Scientist: The target is a peptidase C39-like domain-containing protein from Micromonospora, with this sequence: MTQFQALAGYVGQLQQKNNWCWNATTVSVAHHYNKMTDWTQCTLATAVLNDKYSGWFAQNPGQPKFDCCGPNGGPWNCNEGWWPDEGPLQKVGHKADGPRLGVLPKQEIAQEVTGNRPILVNIAWAGGGGHIVNIFGYHHLADGTVTDVWVHDPWDGMYIIPYEELRDKYKTNGTWTASMKSRP

The starting binder is a nanobody: QVQLQQSGGGLVQAGGSLRLSCAASGRTSSIPFMGWFRQAPGKEREFVGGIFSRSGAATYADSVRGRFTISRDDAKATVYLQMNSLKPEDTAVYYCATPPDLLGIYYVEYYDIWGQGTQVTVSS

The two are predicted to dock like this:
């Protein structure tokens, strides 16, 4: 492990609510591409949830909208789970074209990181449910073979883990099942 | 400053269980991760597992997964290594340790604060 590449200045946010792994990872991507971004976790949640429930609000015009930045989180519970590619990445304008991908091979990780693009990774837990982390760097051998990835986990922060550990046994019971590429 | 005091250990028959303790003192709120390592005679120290302070999530080396469990008691600033289904191959000095941050938690060289070590001997 003699060399590495990583996104300069990437700052991975910790999630501010228990179900906001999608939120912290998405806002961290937005901040990476635009340090002057106005997006925060509460403003993204507000925007996405008001979109999600727009049909209901159209049928109930007297009800207040989501205001996740308001006192006590506003009139509605904002602590909902979501996948970044089903709205949040599009809302912040950083969703890459194309379908949700599976596990990325090592070469593609190197391509995205050298292209200055964080990758969002979906983890499925053996007991059900999921989690989202971002890849923002990697270590490699002299011949270029990726060995370790730099991971932003919105639960704990940023750390370095072997590629195979992220893929097959993340935090014991997690398996990498899907990936979402981002764009500037 | 953080200091780590270990306890537990000893001699046990194969298939038995032991629990090791690692009590932290000093600026314990600054500990991002508590790792466990072991060193058998003539071998390098190897990562056994560890626990993230913020989430409480634990991770384990393949050789101990399913047999060892790491837990914590935040009130006592103590981390435990519960070792079940012990094998003669688990015989080693076990160390708890803390790194300065999360960037190199799988690499022994990254850890700068170490407990004194506890011998575990598993007889066949």
């Amino acid at each position: 492990m003699t060399q590495f590449q990583a996104l300069a200045g990437y700052v991975g946010q910790l999630q501010q609510k228990n179900n906001w792994c999608w939120n912290a990872t998405t806002v961290s991507v937005a901040h990476h591409y635009n340090k002057m971004t106005d997006w925060t976790q509460c403003t993204l949640a507000t925007a996405v949830l008001n979109d999600k429930y727009s049909g209901w609000f159209a049928q109930n015009p007297g009800q207040p909208k989501f205001d996740c930045c308001g006192p006590n989180g506003g009139p509605w519970n904002c602590n909902e789970g979501w996948w970044p590619d089903e709205g949040p990445l599009q809302k912040v304008g950083h969703k890459a074209d194309g379908p949700r991908l599976g596990v990325l091979p090592k070469q593609e990780i190197a391509q995205e990181v050298t292209g200055n693009r964080p990758i969002l990774v979906n983890i499925a837990w053996a007991g059900g449910g999921g989690h989202i982390v971002n890849i923002f760097g990697y270590h490699h051998l002299a011949d270029g073979t990726v060995t370790d990835v730099w991971v932003h986990d919105p639960w704990d922060g940023m750390y370095i883990i072997p590629y195979e550990e992220l893929r097959d046994k993340y935090k014991t019971n997690g398996t990498w099942t899907a990936s979402m590429k981002s764009r500037p | 400053q953080v200091q780590l005091q270990q306890s537990g250990g000893g001699l046990v028959q194969a298939g038995g269980s032991l629990r090791l303790s690692c009590a932290a003192s000093g600026r314990t709120s600054s500990i991002p991760f508590m790792g466990w390592f072991r060193q058998a005679p003539g071998k390098e120290r190897e990562f056994v597992g560890g626990i993230f302070s913020r989430s409480g999530a634990a991770t384990y080396a393949d050789s101990v997964r399913g047999r060892f469990t790491i837990s914590r008691d935040d009130a006592k600033a103590t981390v435990y290594l519960q070792m079940n289904s012990l094998k003669p191959e688990d015989t080693a000095v076990y160390y708890c340790a803390t790194p300065p941050d999360l960037l190199g938690i799988y690499y022994v060289e990254y850890y700068d604060i170490w407990g004194q070590g506890t011998q575990v001997t598993v007889s066949s």

Where do they meet?

Colleague: The structures and the effects on binding are all computational predictions, with nothing measured. Numbering runs sequentially along each chain and follows no antibody scheme.

The nanobody's CDR2 loop lies against target Leu14, Trp155, Asp156, Tyr159, Lys171 and Thr172. Its CDR3 loop reaches target Asp148, the strand carrying Ile161 and Pro162, and Glu165 on a helix. In the binder's framework, Asp62 forms a salt bridge with target Lys169.

Scientist: In CDR3, binder Tyr106 rests against target Ile161 and Pro162 and hydrogen bonds to Glu165. Does the tyrosine 106 to leucine variant still hold onto the target as well as before?

Colleague: No, it is predicted to hold on far less well, and it has no reliable placement on the target. Leucine is hydrophobic but has neither the ring nor the hydroxyl, so losing the polar link to Glu165 may be part of the cost. Tyrosine stays.

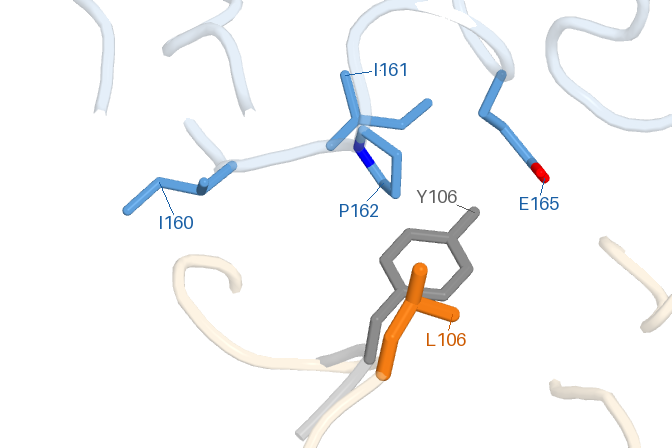
Binder tyrosine 106 to leucine is laid onto the earlier pose, with the old side chain in gray, the new one in orange, and target Ile160, Ile161, Pro162 and Glu165 in blue. Here and below, any dashes link polar atoms that lie close in one sampled model; the text counts only contacts that most of the models share.

Scientist: Take that same tyrosine, with its bond to target Glu165. Is tyrosine 106 to arginine expected to increase affinity?

Colleague: Yes, an increase is expected, and this becomes the best design so far. Arg106 still touches target Pro162 and forms a salt bridge with Glu165. Nearby, binder Leu103 gains contact with target Trp150 and Ile160, and binder Tyr107 with Ile160. A long, positive side chain probably suits the acidic glutamate, and the extra packing may help too.

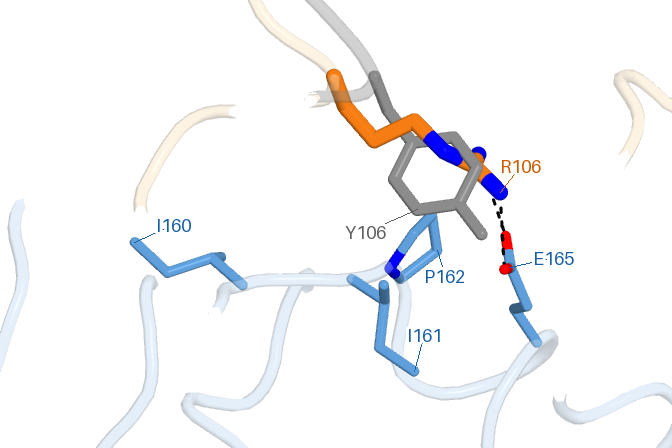
Binder tyrosine 106 to arginine is shown with target Ile160, Ile161, Pro162 and Glu165.

Scientist: In CDR2, binder Arg54 lies against target Leu14 and hydrogen bonds to the backbone of Trp155. Is binding up, down or flat after arginine 54 to histidine?

Colleague: Sharply down in the prediction, with no trustworthy bound arrangement. Histidine is shorter and less flexible, so it probably cannot reach that backbone while also covering Leu14. Arg54 is kept.

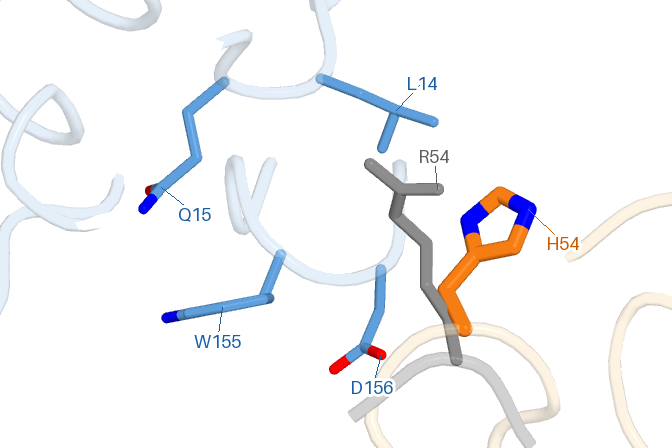
Binder arginine 54 to histidine is shown with target Leu14, Gln15, Trp155 and Asp156.

Scientist: Binder Phe52, also in CDR2, nestles among target Asp156, Tyr159 and Lys171. Which way does phenylalanine 52 to leucine shift affinity?

Colleague: Downward; predicted affinity drops a long way, and how the variant would sit is uncertain. The flat ring likely fits between those residues in a way that a smaller, branched side chain cannot copy. Phenylalanine remains.

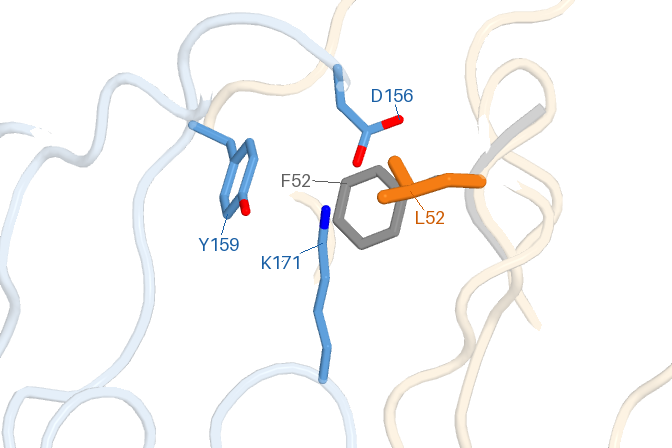
Binder phenylalanine 52 to leucine is laid onto the earlier pose beside target Asp156, Tyr159 and Lys171.

Scientist: Binder Ala58 in CDR2 hydrogen bonds through its backbone to target Thr172. Does the alanine 58 to glycine variant hold on as well as the best design so far?

Colleague: Yes, about as well, by the prediction. Gly58 only grazes target Lys171 and Thr172, which suggests that neither the methyl group nor that hydrogen bond matters much. With no clear gain, the mutation is not carried forward.

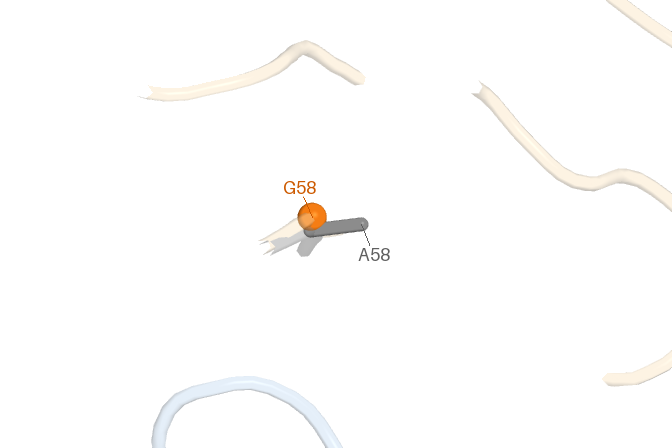
Binder alanine 58 to glycine is shown with no target residue close enough to draw.

Scientist: Binder Ser29 in CDR1 has no consistent contact with the target. Should serine 29 to phenylalanine increase affinity?

Colleague: No, a large decrease is expected, and no dependable complex emerges. The contacts do not explain this. A bulky ring might disturb the binder's own loops, but that is conjecture. Serine stays.

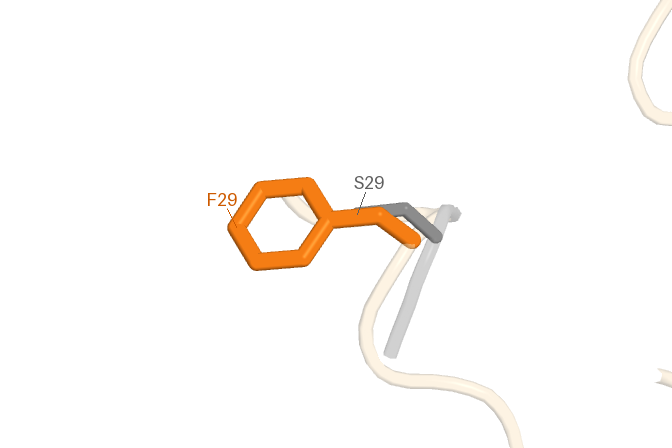
Binder serine 29 to phenylalanine is shown with no target residue near enough to appear.

Scientist: Binder Arg106 touches target Pro162 and pairs with Glu165. Up, down or flat after arginine 106 to threonine?

Colleague: Predicted binding is far down, and the binder's position becomes unclear, so arginine is retained. Threonine is polar but probably too short to reach Glu165. Tyrosine and arginine can both donate a hydrogen bond at a distance, which may be what separates them from threonine and leucine.

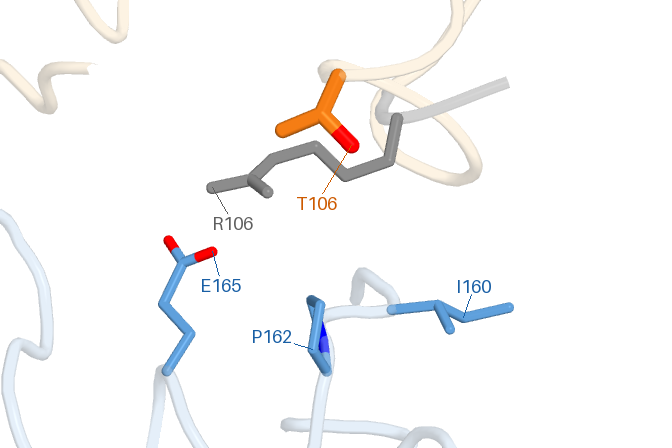
Binder arginine 106 to threonine is shown with target Ile160, Pro162 and Glu165.

Scientist: Return to binder Phe52, against target Asp156, Tyr159 and Lys171. In which direction does phenylalanine 52 to tyrosine move affinity?

Colleague: Downward, with a large predicted drop, so the mutation is set aside. Tyr52 touches the same residues. Elsewhere, binder Leu103 leaves target Trp150 and stops packing against Ile160, while gaining Met158. Binder Arg65 also moves away from the like charge of target Lys169, which evidently does not compensate. Making room for the hydroxyl may shift the binder enough to spoil CDR3 packing.

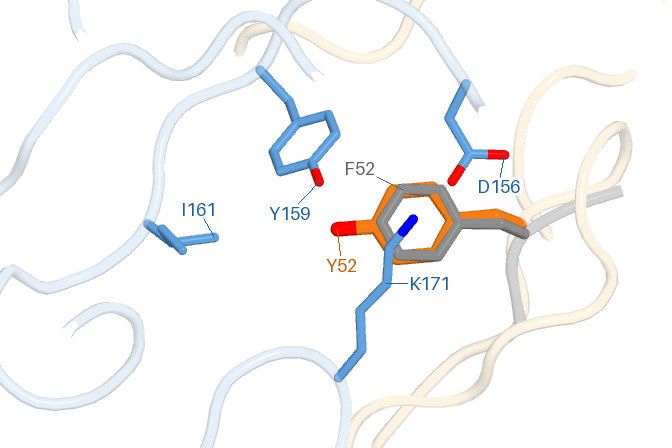
Binder phenylalanine 52 to tyrosine is shown with target Asp156, Tyr159, Ile161 and Lys171.

Scientist: Binder Leu103 in CDR3 contacts target Trp150, Tyr159 and Ile160, and its backbone hydrogen bonds to that of Ile160. Does the leucine 103 to valine variant hold on as well?

Colleague: No, its computed hold is much weaker. Val103 keeps the backbone bond and the packing with Ile160 but loses Trp150 and Tyr159. Being a carbon shorter, it apparently cannot reach those aromatic side chains. Leucine stays.

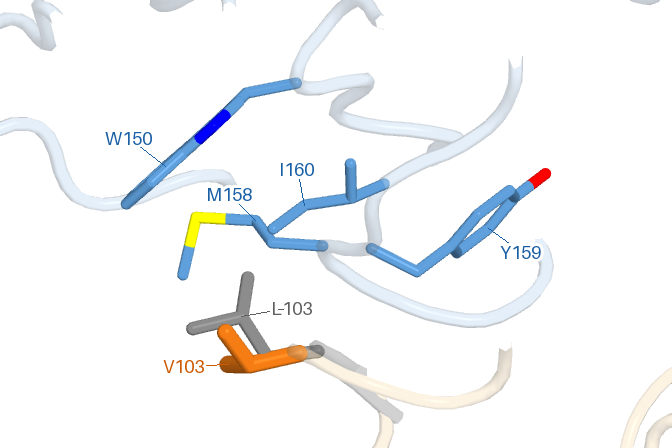
Binder leucine 103 to valine is shown with target Trp150, Met158, Tyr159 and Ile160.

Scientist: Binder Ser55 in CDR2 hydrogen bonds to target Asp156 through both backbone and side chain. Is serine 55 to alanine expected to raise affinity?

Colleague: No, a steep fall is expected, and the variant finds no convincing fit. Alanine lacks the hydroxyl, which probably works with the backbone to grip the aspartate and steady this turn of the loop. Ser55 is kept.

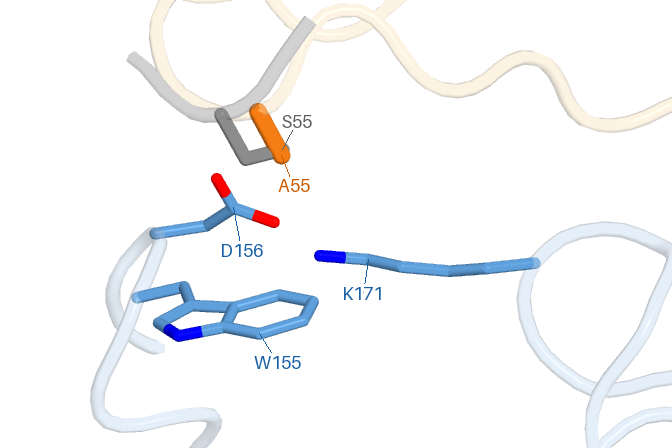
Binder serine 55 to alanine is shown with target Trp155, Asp156 and Lys171.

Scientist: The ring of binder Phe52 meets acidic Asp156 on the target, as well as Tyr159 and Lys171. Is binding up, down or flat after phenylalanine 52 to lysine?

Colleague: Down by a wide margin in the prediction, with no clear pose to inspect. Lysine could in principle pair with Asp156, but it gives up the ring and brings positive charge near Lys171. Either might hurt, and the mutation is dropped.

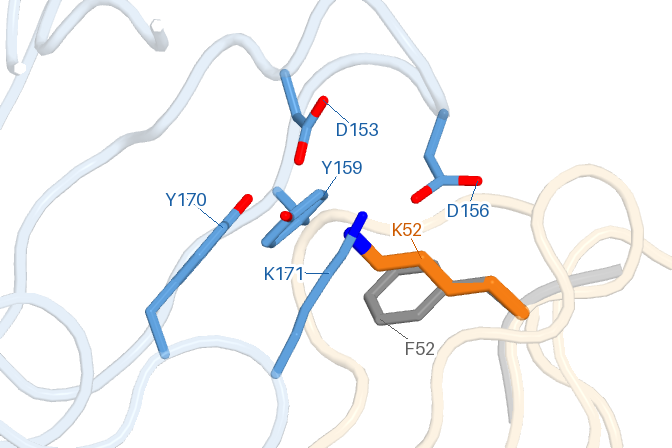
Binder phenylalanine 52 to lysine is laid onto the earlier pose beside target Asp153, Asp156, Tyr159, Tyr170 and Lys171.

Scientist: Starting from those same ring contacts, predict the direction for phenylalanine 52 to valine.

Colleague: Downward; expected affinity falls heavily, and the bound geometry is unresolved. Valine is probably too small to fill the space. With leucine, tyrosine and lysine also faring badly, the site seems to favor a ring without a polar tip. Phe52 stays.

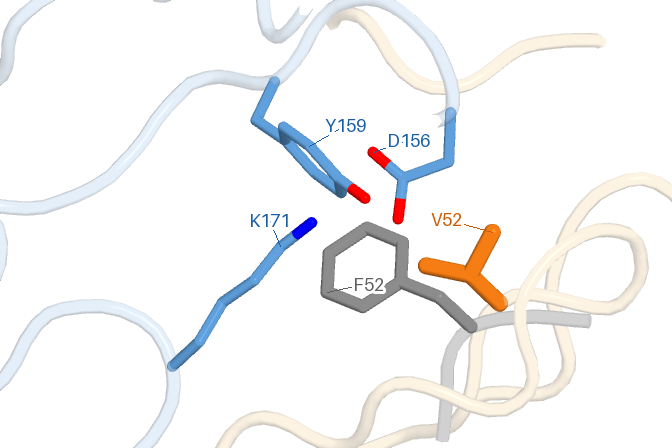
Binder phenylalanine 52 to valine is shown with target Asp156, Tyr159 and Lys171.

Scientist: Binder Ile105 in CDR3 leans on target Tyr159. Does the isoleucine 105 to threonine variant keep as good a hold?

Colleague: No, it is predicted to hold on less well, so isoleucine remains. Thr105 touches target Ile160 instead. Binder Gly104 gains a backbone bond with Ile160, binder Arg54 bonds to the backbone of target Gln15, and binder Leu103 trades target Trp150 for Met158. Packing is also lost between binder Leu102 and target Asp156, and between binder Arg65 and target Lys169. A smaller, more polar residue likely covers Tyr159 poorly, and the new hydrogen bonds do not seem to repay the lost packing.

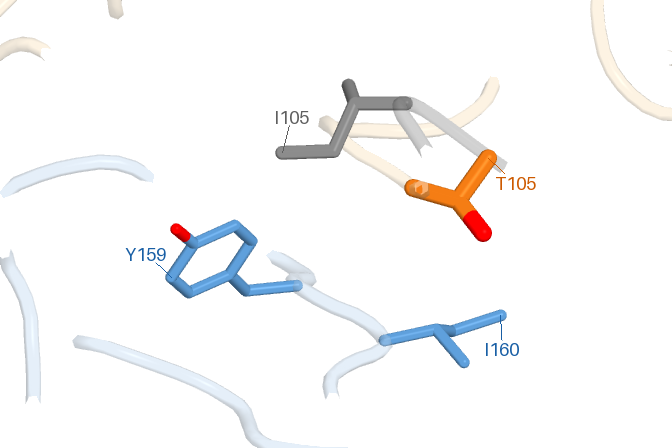
Binder isoleucine 105 to threonine is shown with target Tyr159 and Ile160.

Scientist: Binder Ala57 in CDR2 sits against target Lys171. Is alanine 57 to serine expected to increase affinity?

Colleague: Yes, a gain is expected, and Ser57 joins Arg106 in the best design so far. It still sits against Lys171 and now hydrogen bonds to it, while binder Ala58 loses its backbone bond to target Thr172. The hydroxyl probably gives the lysine a polar partner while adding little bulk.

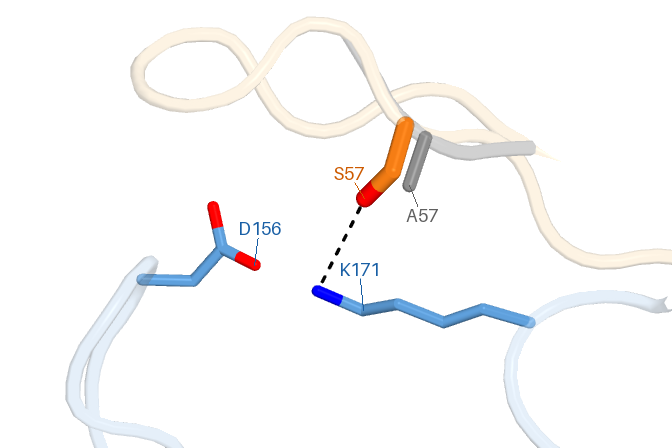
Binder alanine 57 to serine is shown with target Asp156 and Lys171.

Scientist: In that design, binder Ile105 still contacts target Tyr159. Up, down or flat after isoleucine 105 to tryptophan?

Colleague: Strongly up in the prediction, making this the best design so far. Trp105 spans target Tyr159 and Ile161. Binder Thr59 gives up its bond to target Glu165, settles against Lys171, and hydrogen bonds to the backbone and side chain of Thr172. Binder Ser57 and Arg65 lose their packing against target Lys171 and Lys169, respectively.

The broad ring probably covers more of the strand's hydrophobic surface, consistent with threonine doing worse than isoleucine here. The rearrangement around Thr59 may also contribute.

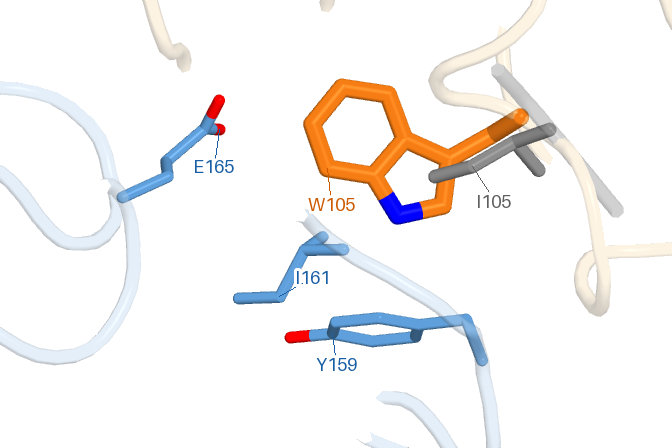
Binder isoleucine 105 to tryptophan is shown with target Tyr159, Ile161 and Glu165.

Scientist: Which design is best overall?

Colleague: The one combining tyrosine 106 to arginine, alanine 57 to serine and isoleucine 105 to tryptophan. Its predicted binding is far better than the starting nanobody's, and its interface is modelled with confidence. Its sequence is: QVQLQQSGGGLVQAGGSLRLSCAASGRTSSIPFMGWFRQAPGKEREFVGGIFSRSGSATYADSVRGRFTISRDDAKATVYLQMNSLKPEDTAVYYCATPPDLLGWRYVEYYDIWGQGTQVTVSS

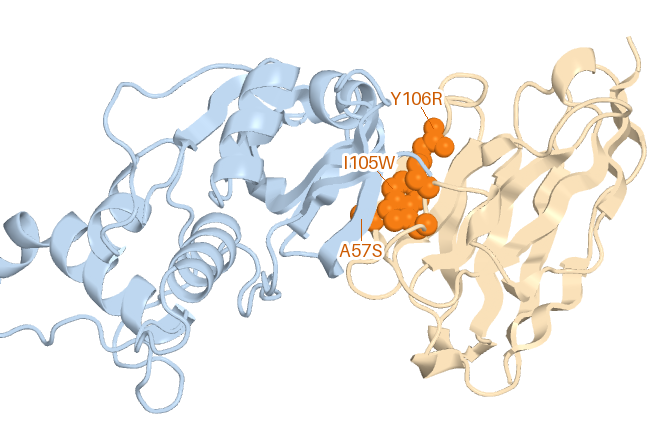
The whole final complex is shown with the target in pale blue, the binder in pale orange and the side chains that differ from the start as orange spheres.

Scientist: So what does this target want from a binder?

Colleague: In CDR3, the predictions favor hydrophobic coverage of the target strand from Tyr159 to Ile161, with a complementary charge beside it. That means leucine at binder position 103, long enough to reach target Trp150, a broad aromatic at 105, and a long, positive side chain at 106 to pair with target Glu165.

In CDR2, they favor a precise fit: phenylalanine at 52 against target Tyr159, arginine at 54 reaching the backbone of target Trp155, and serines at 55 and 57 to hydrogen bond with target Asp156 and Lys171. Binder position 58 accepts either alanine or glycine.

They argue against shortening the binder's side chains at 54, 103, 105 or 106, removing the hydroxyl at 55, or altering the ring at 52, even to tyrosine. They also disfavor phenylalanine at 29, so a position without a steady target contact is not necessarily free to change.